# Binding a leucine-binding protein domain from Microseira wollei

A phenylalanine on one of the target's helices lay at the center of this site, with aliphatic side chains around it and charged ones toward the rim. The target was a leucine-binding protein domain-containing protein from Microseira wollei, and its partner an 88-residue helical minibinder. All structures and changes in binding described here were predicted, and none was measured.

Target sequence: MSIGKRDIEGLQLVIPWFPVNLDGQMISDYAREAKETWGGQINWVTASSYDATRAFLAAISQAEKTYRRVDRKSVLESLPKVVLEKEFTSGEKLEFQNGERQGGKPVFVEVVQKEKLPKILQCSFEVCFKPFEVKKPNTKH

Starting binder: QRRRLRDFRRRGLRVFLRTAKKVAAKVPKKGGGKNRRIADLFLDMVRDFDDDFIDELFDEPDDDGDDAVELLLKAFSSVDRAHVFAPH

Computed backbone of the complex, before any changes:
């Protein structure tokens, strides 16, 4: 009985990252290299981890320049000052305000069955997602 | 609720460390080796952070004088937005 799978089809979620845009194109080199470099198992958690790692490496470089020493304290002080353009991340510019990463576009995804049509899917076990666009009322309903 | 968030952060930190070690290991030596040296410094800073260390960090409150722990948590929390995104 697979009633449970049908019960969640069409469920819509808001997540901070998805590897494929609405046109079906990978959003970054990180996403494009998923199979070869990352084992094909990428999601917003691994993408956030990639971004944090790149920020950390940049903070080490900045700490060396600023403090002429690289240790945990100098790196901690350098980390919130890091700015990475999207070409060096999983797909979004990385910068901080008040110790928190700024920006980020929410991504809307919908649960679909793997056997359905869409070519632009990301699957985890038995649950697959496709991105969709939410139209925002701008001038009138 | 609080326990579910703590378990999520534990798993996220494990993913972060595995991802970080892969990224640092693949940094090329091009450009006179500066980027490779930066990656090696990073790997030295996180060398002792394995799954057992992460479990201990979340299961046993410990002294907060360890700059490595603070650095890891700060780096991960700087990009962790999962707990602020909720289904509509």
């Amino acid at each position: 009985m697979s009633i449970g799978k049908r019960d969640i089809e069409g469920l819509q979620l808001v997540i901070p990252w998805f590897p494929v845009n609405l046109d079906g194109q990978m959003i970054s080199d990180y996403a494009r290299e998923a199979k070869e470099t990352w084992g094909g198992q990428i999601n917003w958690v691994t993408a956030s981890s990639y971004d944090a790692t790149r920020a950390f490496l940049a903070a080490i470089s900045q700490a060396e320049k600023t403090y002429r020493r690289v240790d945990r304290k100098s790196v901690l002080e350098s980390l919130p000052k890091v700015v990475l353009e999207k070409e060096f991340t999983s797909g979004e510019k990385l910068e901080f305000q008040n110790g928190e990463r700024q920006g980020g576009k929410p991504v809307f995804v919908e649960v679909v069955q793997k056997e359905k049509l869409p070519k632009i899917l990301q699957c985890s076990f038995e649950v697959c997602f496709k991105p969709f666009e939410v139209k925002k009322p701008n001038t009138k309903h | 609720q609080r326990r579910r968030l703590r378990d999520f952060r534990r798993r996220g930190l494990r993913v972060f460390l595995r991802t970080a070690k892969k990224v640092a290991a693949k940094v090329p030596k091009k450009g006179g080796g500066k980027n490779r040296r930066i990656a090696d410094l990073f790997l030295d800073m996180v060398r002792d952070f394995d799954d057992d260390f992460i479990d201990e960090l979340f299961d046993e409150p410990d002294d907060d004088g360890d700059d490595a722990v603070e650095l890891l948590l700060k780096a991960f929390s700087s990009v962790d937005r999962a707990h602020v995104f909720a289904p509509h």

That phenylalanine was the target's F56. Below, edited residues belong to the binder and their contact partners to the target. Each variant was compared with the parent sequence, the best design up to that point.

## The helical face and its rim

The first variant, A20Q/R81S, replaced an alanine resting on T53 and an arginine that lay against R101 and hydrogen-bonded to the G103 backbone. It was computed to be strongly unfavorable, with no reliable bound model. Glutamine may have crowded T53, or serine may have been too short to reach the target's loop.

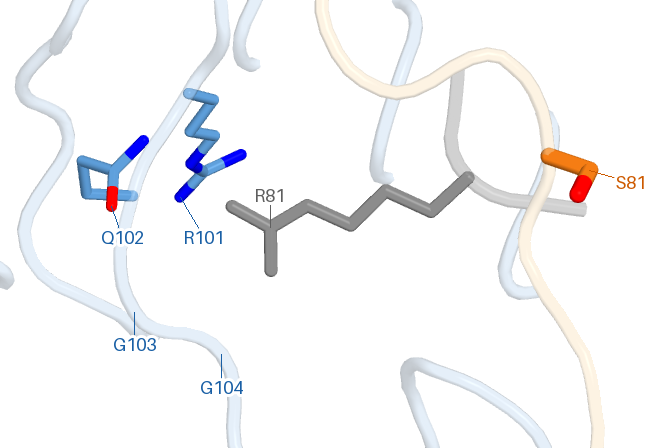
R81S laid onto the earlier pose, with the old side chain gray, the new one orange and target residues R101 to G104 blue. The close-ups each come from a single predicted structure, whose polar contacts are dashed; some don't hold up in repeat predictions, and the text doesn't count them.

In M45L/V46I, the methionine had touched D71 and V75 and made a backbone hydrogen bond to R72, while the valine had no lasting contact. The variant was superior by the score and became the parent sequence. Leucine kept the hydrogen bond and packed against I60, D71 and R72, although the binder's D66 lost its salt bridge to R72. The less flexible leucine may have fitted better, but isoleucine, still out of contact, could have helped the fold.

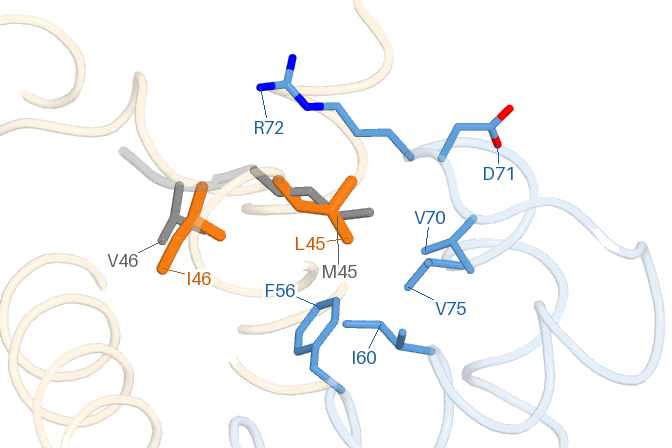
M45L/V46I, with target residues F56, I60, D71, R72 and V75.

V27I/I38Y changed a loop valine without a steady partner and an isoleucine seated on L57, I60 and S61. This pair was computed to be unfavorable. The new isoleucine grazed L57, while tyrosine left it and hydrogen-bonded to E64. A polar bond at the rim may have been poor compensation for hydrophobic packing.

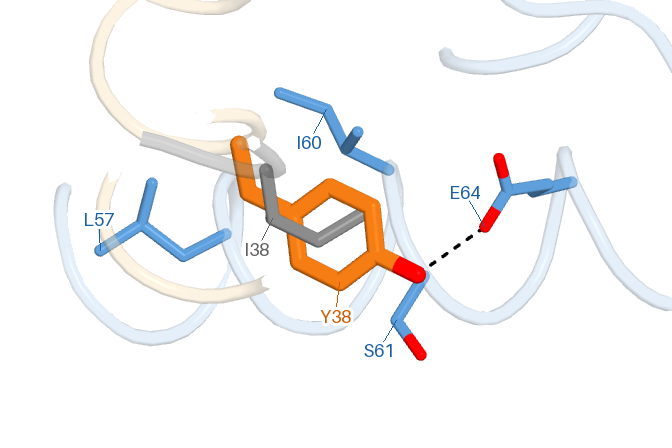
I38Y beside target residues L57, I60, S61 and E64.

V15I/R81Q altered a valine touching V45 and T46 and an arginine that by now formed a salt bridge with E92. The result was inferior by the score. Isoleucine retained only V45, and glutamine found no steady partner. Losing the charge pair plausibly outweighed any relief of repulsion from the target's R101.

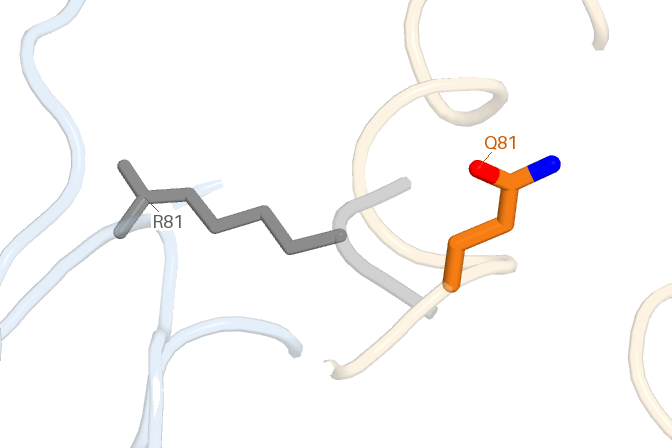
R81Q, with the old binder laid onto the new pose and no target residue near enough to draw.

Next came L45I/E70A, at the leucine against I60, D71 and R72 and a glutamate lying on L76. It proved far inferior by the score and gave no dependable pose. Isoleucine branches close to the backbone and may have fitted badly, while alanine offered L76 less surface.

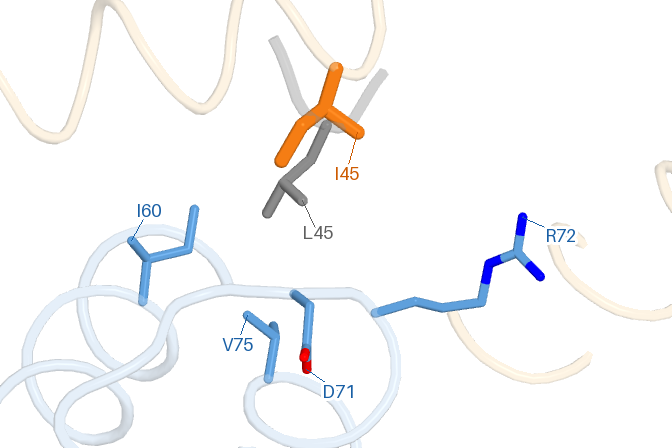
L45I with target residues I60, D71, R72 and V75.

## The flanks of the site

F49Y/A82Y replaced a phenylalanine packed against R72 and an alanine just brushing W44. The change was computed to be unfavorable. The binder's Y49 hydrogen-bonded to R72, but its L45 lost hold of that arginine, and its Y82 only skimmed P16. The new bond may have come at the expense of existing ones.

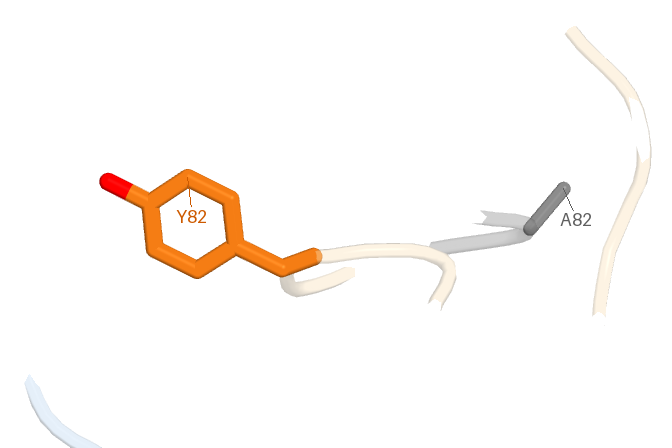
A82Y, with the old binder placed on the new pose and no target residue within drawing range.

Before V79T/F85L, the valine sat on S48 and A52, and the phenylalanine made slight contact with V14. By the score, the variant was inferior. Threonine touched A52 and F96, and leucine covered V14, I15 and P16. A hydroxyl among nonpolar neighbors may have cost more than the leucine gained.

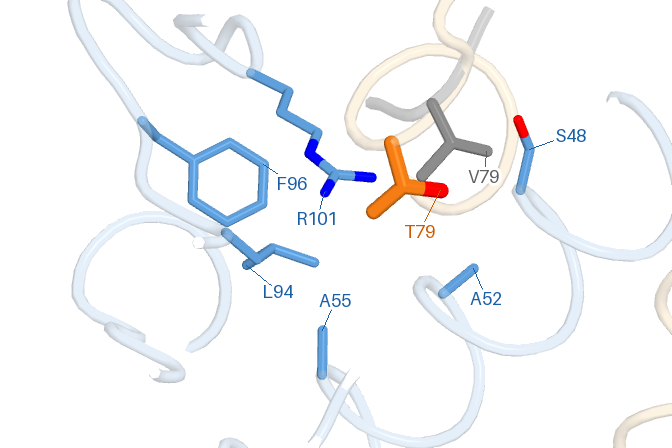
V79T among target residues S48, A52, F96 and R101.

## Around the target's F56

F16Y/A68F edited a phenylalanine spanning S49, A52, T53 and F56, with a backbone hydrogen bond to S49, and an alanine at the fringe of R72. It was computed to be unfavorable. The binder's F68 reached F56 and R72, but tyrosine kept only its packing on S49 and A52. That position may have had little room for a hydroxyl.

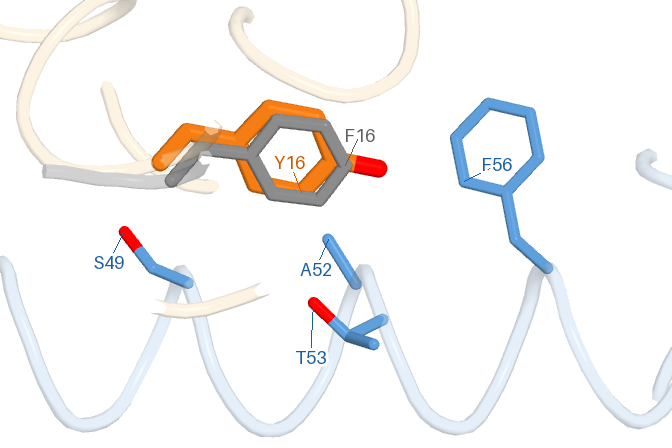
F16Y with target residues S49, A52, T53 and F56.

F49K/L71E put charges in place of the phenylalanine on R72 and a leucine on F56 and L76. The computed effect was highly unfavorable, and no pose could be trusted. Lysine could have repelled R72, and glutamate would have been costly to bury against hydrophobic residues.

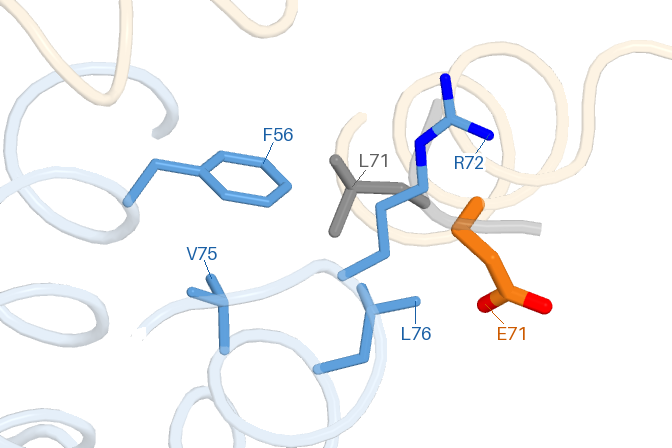
L71E near target residues F56, R72, V75 and L76.

F16N/F42Y changed the phenylalanine over S49 and A52 and another lying across T53, F56, L57 and I60. This variant was much inferior by the score, without a credible complex. Both edits brought polar groups to the central patch, where they would probably have shed water without finding good partners.

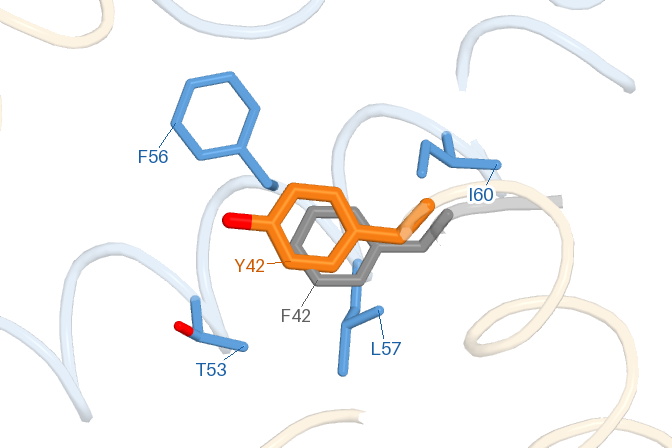
F42Y against target residues T53, F56, L57 and I60.

In K22P/E70T, the lysine had rested on W38 and the glutamate on L76. The pair was computed to be very unfavorable, leaving the pose uncertain. Proline lacks the backbone hydrogen a helix needs and may have distorted the binder's first helix, although threonine could also have contributed.

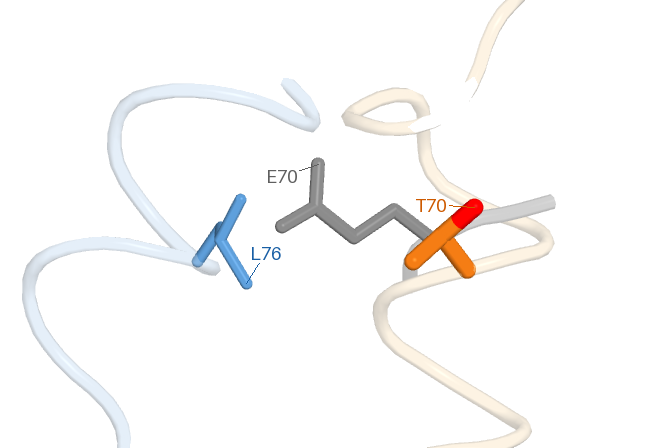
E70T next to the target's L76.

F8W/F16S replaced a phenylalanine on W44 and, again, the one over S49 and A52. It scored as far inferior, and no convincing arrangement emerged. Tryptophan may have been too bulky, and serine probably left a gap. Like the tyrosine and asparagine tried there, serine was more polar than the original ring.

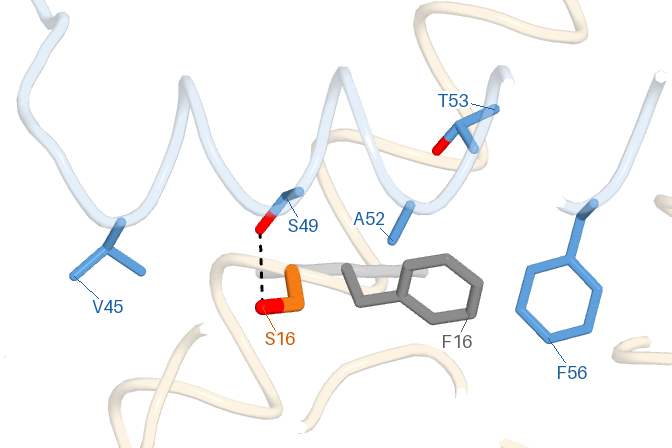
F16S with target residues V45, S49, A52, T53 and F56.

A75L/V84I enlarged an alanine facing F56 and a valine with no steady contact. The outcome was computed to be strongly unfavorable. Leucine touched A52 and F56, and isoleucine reached P16 and G104, while the binder's F16 lost F56 and its F49 lost R72. Leucine's shape may have displaced neighbors, though these contacts hardly explained so large a loss.

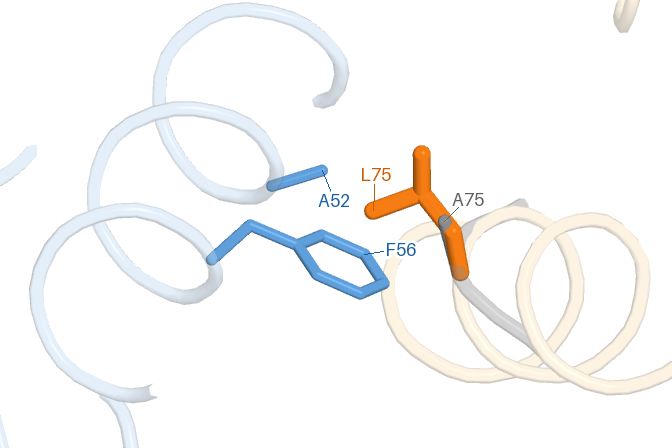
A75L beside target residues A52 and F56.

G12Q/A75I changed a glycine lightly touching V45 and S49, along with the same alanine on F56. It was far superior by the score and became the parent sequence. Isoleucine packed on F56, and glutamine had no steady partner. Elsewhere, the binder's K26 gained a salt bridge to E33 and its R81 a hydrogen bond to S48, while its F8, F16 and A20 lost contacts. Isoleucine may have fitted the ring better than alanine or leucine, and replacing glycine may have steadied the helix, but neither edit was tested alone.

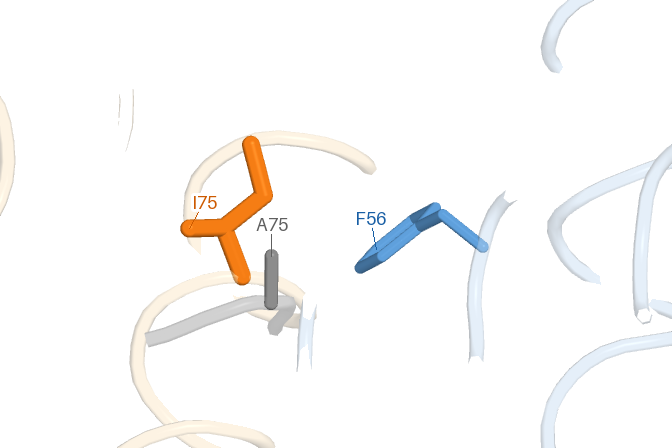
A75I beside the target's F56.

## The edges of the hydrophobic surface

K22A/F85L shortened the lysine on W38 and replaced the phenylalanine, now lying on V14, I15 and P16. The score was essentially unchanged, and the parent sequence stayed. Both new residues kept those contacts, though the binder's R81 lost its bond to S48. This tolerance suggested that proline and threonine had been the likelier liabilities in K22P/E70T, and V79T in V79T/F85L.

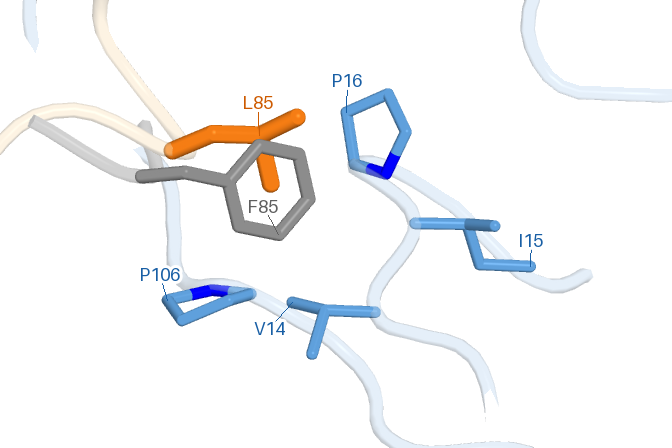
F85L with target residues V14, I15, P16 and P106.

L41F/E70Q altered a leucine on I60 and V70 and the glutamate on L76. It was computed to be markedly unfavorable. Phenylalanine extended to D71 and V75, while the binder's L45 lost I60, D71 and its hydrogen bond to R72, as though pushed aside. Glutamine lost L76, which may also have mattered.

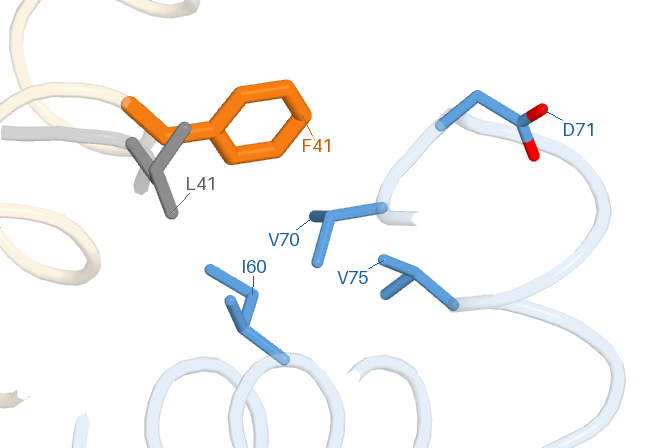
L41F among target residues I60, V70, D71 and V75.

## What the target wanted

The best design carried G12Q/M45L/V46I/A75I. It was far superior to the start by the score, with a confidently modelled interface.

Final binder: QRRRLRDFRRRQLRVFLRTAKKVAAKVPKKGGGKNRRIADLFLDLIRDFDDDFIDELFDEPDDDGDDAVELLLKIFSSVDRAHVFAPH

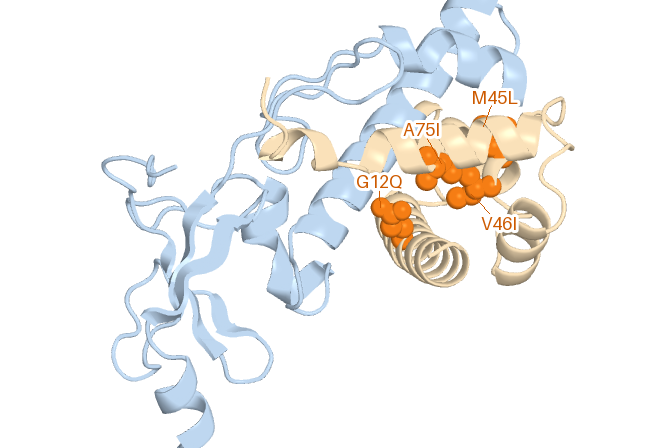
The final complex, with the target pale blue, the binder pale orange and the changed side chains as orange spheres.

The predictions favored closely fitted nonpolar side chains at the center. The binder's F42, L71 and I75 covered the target's F56, its I38, L41 and L45 surrounded I60, and its F16 lay on S49 and A52. Shape appeared to matter, since the best design held leucine at 45 and isoleucine at 75, whereas variants with the opposite isomer at either position fared far worse.

At the rim, the predictions favored long, charged side chains. The binder's K26 paired with the target's E33, its R37 with E64, its D48 with R72, and its R81 with D51 and E92. Every variant replacing the binder's R81 or E70 was inferior, while its positions 22 and 85 accepted alanine and leucine.

The predictions argued against polar groups at binder positions 16, 42, 71 and 79, aromatic rings at 38 and 41, and proline in the first helix. Because edits came in pairs, each of these preferences remained an inference.